User: The target is an HNH endonuclease signature motif containing protein from Enterococcus faecalis: MITQERLKELLEYNPETGQFTNKILRGRLKVGAFAGTLRSDGYIQIRLDKKAYYAQQLAFLYMTGKLPEEVDHINRVRSDNRWVNLRESNRQENSRNRKS

The starting design is an 83-residue minibinder: MESPRERFYRQADEYERLLAEYRRQARTDEERDGVAAVEQMIQYARQMVASPLTLDEVIEDALEAISKGFPKFKAAFEARRRQ

The two are predicted to dock like this:
């Protein structure tokens, strides 16, 4: 599990665009290259050390220091990871009794 | 003959033309959200491909994601559309 400190060493997050970019050379990716790959279901995933993380969770870790279990996209567009479009879904736990 | 970057732009243009037709048909928020999600997928990929730092294999992966996501969008949209 990645820490906020490690994440900020590797990536820059722009909360106005929702995009992550590389801060350091990683493999073949240069500084400034976009971090993250588009999934066919619309989510953006970012590989760090060959592990995949959801971009919206990394945005919360970056901004708050805590990695949330679930993040909602307010406008329901899964690739739109602008900070103002992200909401932690813990507020719905009272009614979220979603049976696993 | 056709490079991965050239193929990406050609196919992305075609997906956008098809998507425009679905956008015209969309009536509900759910349908509009589905169209917007695919538009954002293509826009994200275009930004990535526009960078000269992007490797051919990354371009091919982006196109593959769109090529797999578009049929799923289409099937869901058409299943909800019942005249």

Where do they meet?

Advisor: On a patch of target strands and loops. In binder helix 2, Q40 rests against target V77 and S79, and M41 against target L38, S40 and G42. Binder Y44 hydrogen-bonds to the target backbone at A35 and G36, and Q47 to target Q19. Binder loop residues L53 and L55 meet target A33 and R28 respectively, while A65 in helix 3 lies against target L38. All structures and binding effects here are computed estimates, untested by experiment.

User: What does A65G do to the binder?

Advisor: Computed binding goes down, so the starting design remains the current lead. The methyl group against target L38 is gone, and the variant cannot be placed reliably. Glycine may cost both packing and helix stability.

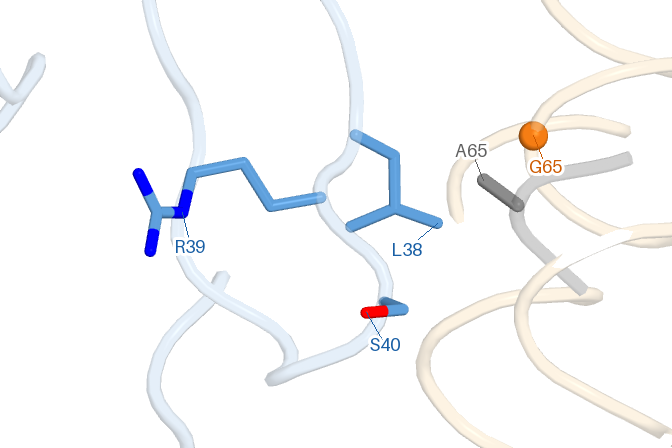
A65G beside target L38, R39 and S40, with the old side chain gray, the new one orange and target residues blue. These views use one predicted model apiece and draw its polar contacts as dashes; the text counts only contacts that most of the models share.

User: What about Y44L with A65E?

Advisor: This variant scores far below the current lead. Y44 had its backbone hydrogen bonds and contact with target I44, and A65 met target L38, but now no dependable pose emerges. Losing the tyrosine or putting a charge beside leucine could each be responsible.

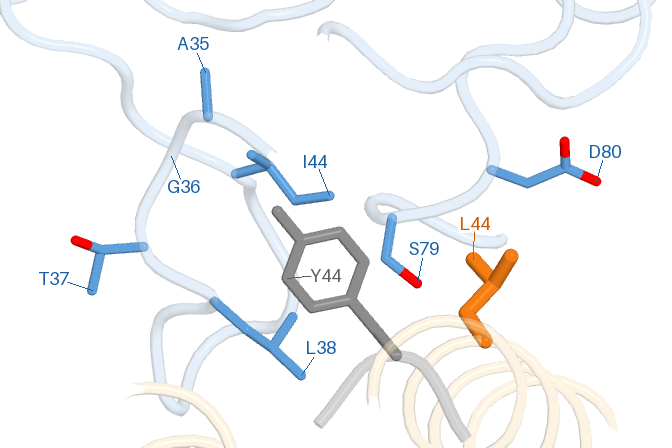
Y44L among target A35, G36, L38 and I44.

User: And K72R, in helix 3?

Advisor: Computed binding is essentially unchanged, and the change is not kept. Lysine grazes target S40, whereas arginine hydrogen-bonds to its side chain and backbone, with no evident benefit.

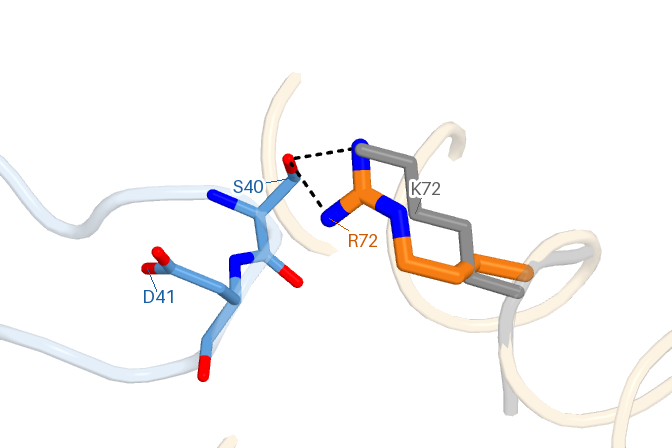
K72R near target S40 and D41.

User: How do Q43A and M48Q fare together in helix 2?

Advisor: Computed binding goes up sharply, making this the current lead. Position 43 has no stable target contact before or after. M48 only brushed target F34 and G36, but the Q48 amide hydrogen-bonds to the G36 backbone, and binder Y44 gains contact with target Q19. That bond is a plausible cause, though neither change is tested alone.

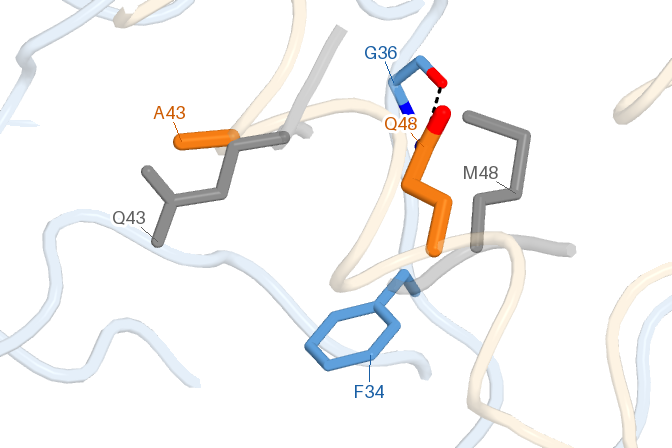
M48Q and Q43A, with target F34 and G36.

User: What happens with Q40G?

Advisor: It scores above the current lead and takes its place. Glutamine lay against target V77 and S79, while glycine hydrogen-bonds to S79 through its own backbone. Binder Y44 and I66 gain packing against target S79 and L38 respectively, and binder D61 forms a salt bridge with target R28. Removing the side chain may let the helix settle closer.

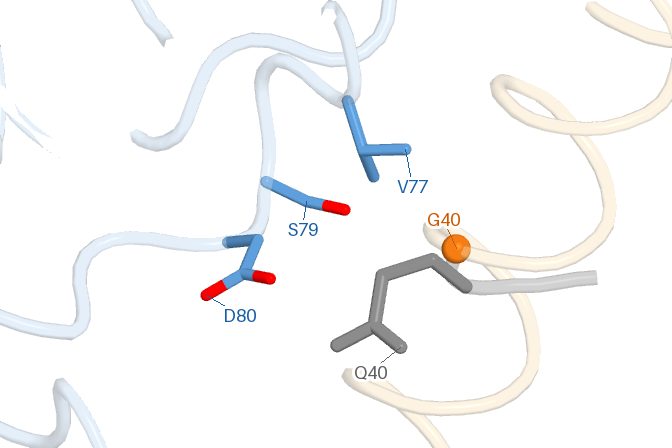
Q40G beside target V77, S79 and D80.

User: And A65G on this background?

Advisor: Computed binding goes down steeply. Alanine was touching target L38 and R39, and with glycine the binder's placement becomes uncertain, again suggesting that a side chain is needed here.

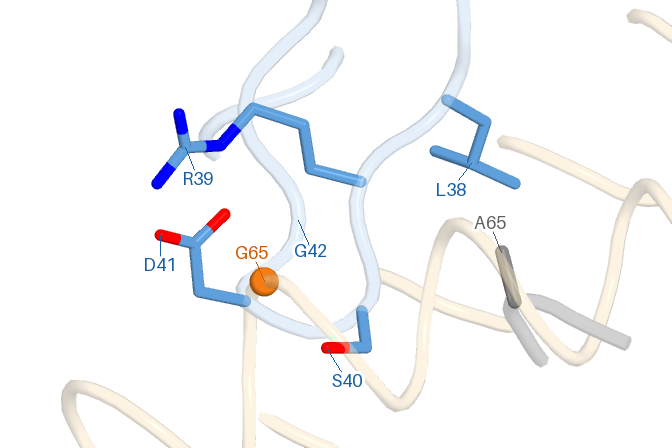
A65G laid onto the earlier design's pose, near target L38, R39 and S40.

User: What about G40N with L55Q?

Advisor: The pair scores below the current lead. N40 touches target V77 and hydrogen-bonds to S79, replacing glycine's backbone bond. Q55 keeps leucine's contact with target R28 and adds a bond to its backbone. The Y44, D61 and I66 contacts that came with Q40G disappear, which may implicate position 40, but the changes are not separated.

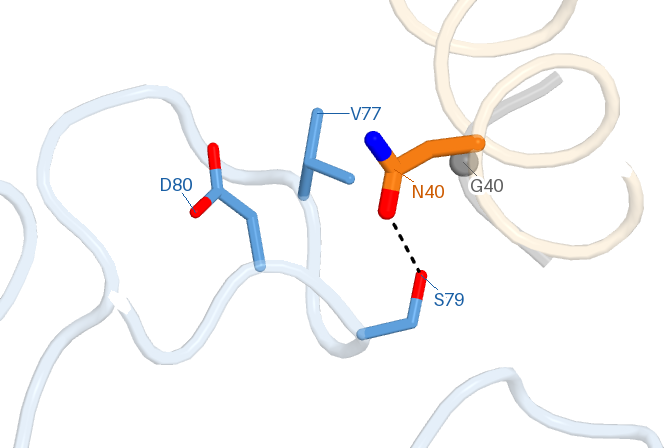
G40N beside target V77, S79 and D80.

User: How does K72R do on the current lead?

Advisor: This time computed binding goes up, and the change is carried forward. Here lysine hydrogen-bonded to target S40, while arginine only skims S40 and D41, and binder D61 loses its salt bridge to target R28. These contacts do not explain the gain.

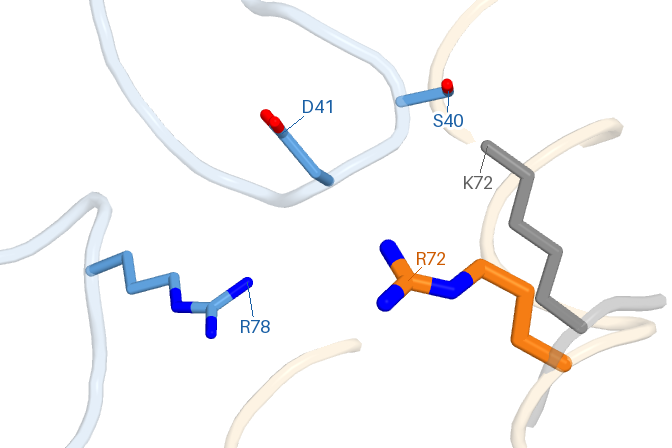
K72R with target S40, D41 and R78.

User: And Q48R?

Advisor: It scores level with the current lead, so Q48 stays. Both residues lie against target F34 and hydrogen-bond to the G36 backbone, and arginine also reaches the A35 backbone. Either long hydrogen-bond donor seems to serve.

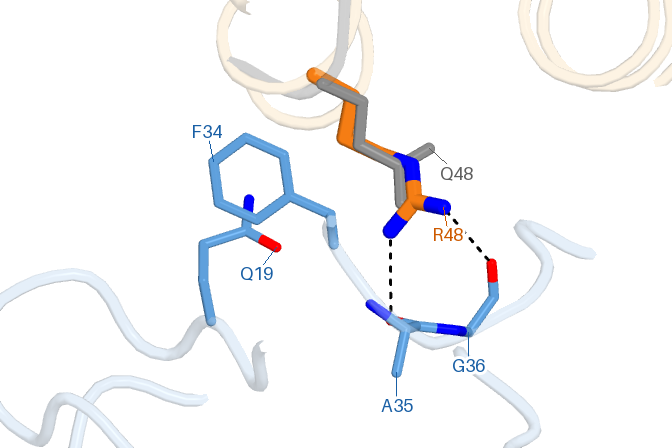
Q48R among target Q19, F34, A35 and G36.

User: What does G40T do?

Advisor: Computed binding goes down a long way. Threonine contacts target V77, but the backbone bond to target S79 is lost. Its branched side chain probably holds the helix away from that loop.

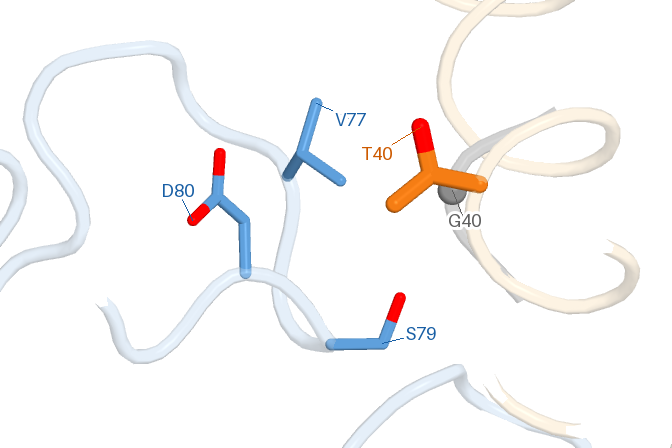
G40T beside target V77, S79 and D80.

User: What about K68G, in helix 3?

Advisor: Computed binding holds about steady, and the current lead keeps K68. Lysine's packing against target S40 dwindles to a faint touch, and binder I66 leaves target L38, so neither contact appears essential.

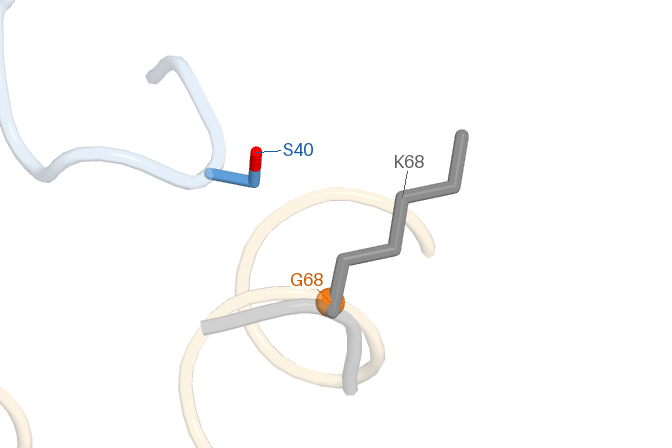
K68G next to target S40.

User: And A65T?

Advisor: The variant roughly ties with the current lead and is not adopted. Threonine keeps alanine's contacts with target L38 and R39 and adds S40. There seems to be room for a slightly larger residue.

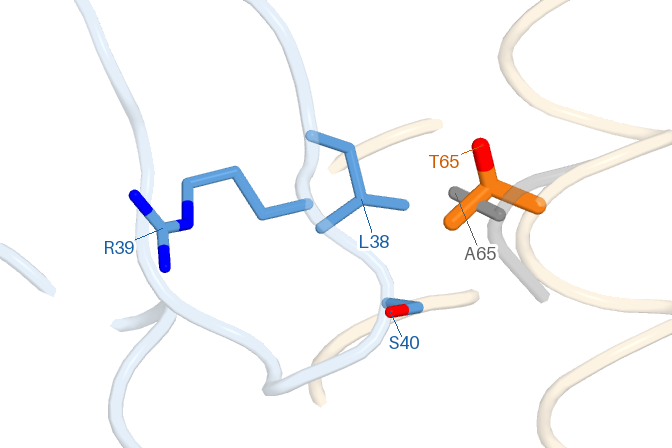
A65T with target L38, R39 and S40.

User: What does Y44L do alone?

Advisor: It scores far below the current lead. Tyrosine lay against target Q19, L38 and I44, while leucine meets G36, L38 and I44 in a shifted pose. Binder A37, M41 and A43 gain packing with target D80, S79 and F34 respectively. However, the binder loses the D33 salt bridge to target R76, the G40 bond to target S79 and M41's contact with target S40. The aromatic ring may be what seats the whole helix.

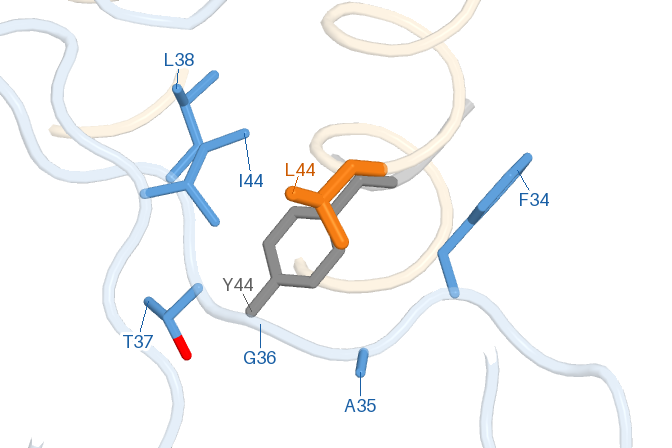
Y44L with the old binder laid onto the new pose, near target G36, L38 and I44.

User: How about T54F, in the binder loop?

Advisor: Computed binding goes down markedly. Threonine hardly reached target F34, and phenylalanine packs against it, but binder S51 loses its own contact there. M41's backbone bond to target S79 and I66's contact with target L38 also go. The new ring may disturb the wider fit.

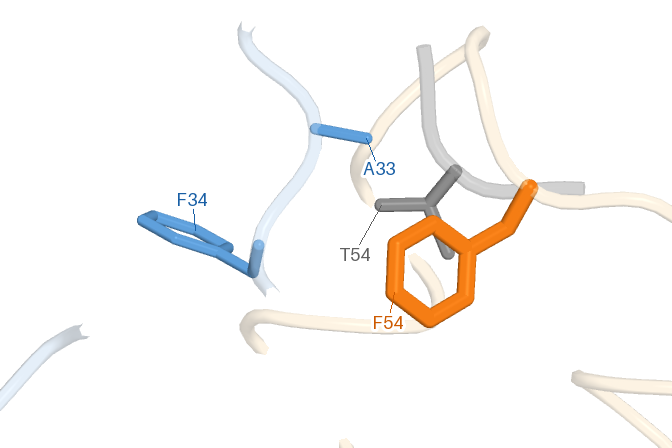
T54F beside target A33 and F34.

User: And A36F with Q48N, both in helix 2?

Advisor: Together they score far below the current lead. Position 36 only grazes target V77 either way. N48 brushes target Q19 and F34, lacking glutamine's firmer F34 packing and G36 bond. The pose moves, and M41's backbone bond to target S79 is lost. Asparagine may be too short, although the phenylalanine could also be responsible.

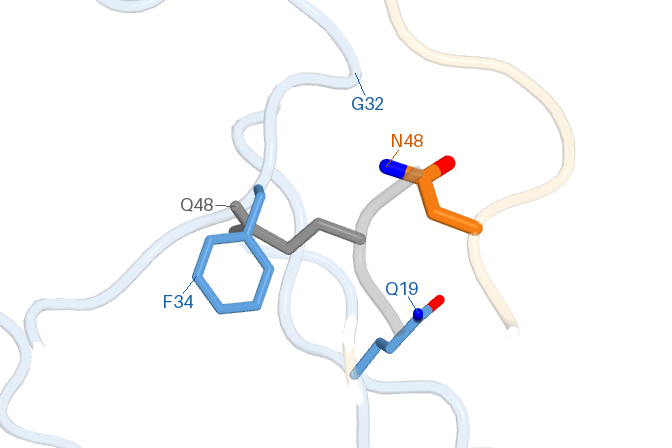
Q48N with the old binder laid onto the new pose, near target Q19, G32 and F34.

User: What does A36Y do?

Advisor: Computed binding goes down heavily. Alanine made only glancing contact with target V77, and the tyrosine variant has no trustworthy pose to inspect. A bulky ring may not fit beside that loop.

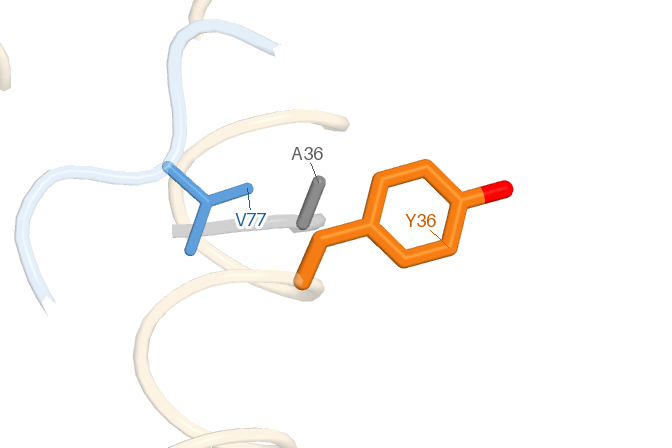
A36Y laid onto the earlier design's pose, beside target V77.

User: Which design comes out best overall?

Advisor: The one carrying Q40G, Q43A, M48Q and K72R, with computed binding far above the start and a confidently predicted interface: MESPRERFYRQADEYERLLAEYRRQARTDEERDGVAAVEGMIAYARQQVASPLTLDEVIEDALEAISKGFPRFKAAFEARRRQ

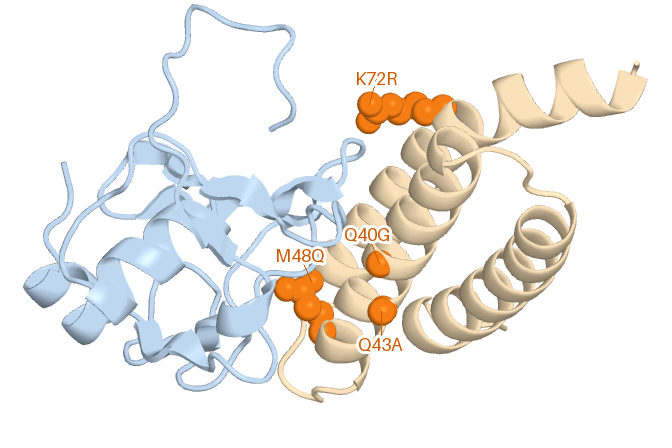
The final complex, with the target pale blue, the binder pale orange and side chains that differ from the start as orange spheres.

User: What does this target want from a binder?

Advisor: The predictions favor a closely seated helix 2. That means glycine at 40, with the G40 and M41 backbones bonding to target S79, and tyrosine at 44 against target Q19, L38 and I44. At 48, a long donor such as glutamine or arginine can lie against target F34 and reach the G36 backbone. In helix 3, they favor alanine or threonine at 65 against target L38 and R39, and arginine at 72, though only on the later background.

Binder M41 against target L38, Q47 bonding to target Q19, and salt bridges from D33 and E57 to target R76 and R28 also support the modeled interface, but these positions are never varied. The predictions disfavor glycine at 65, leucine at 44, larger residues at 40, and aromatic rings at 36 or 54, even where a change adds a local contact.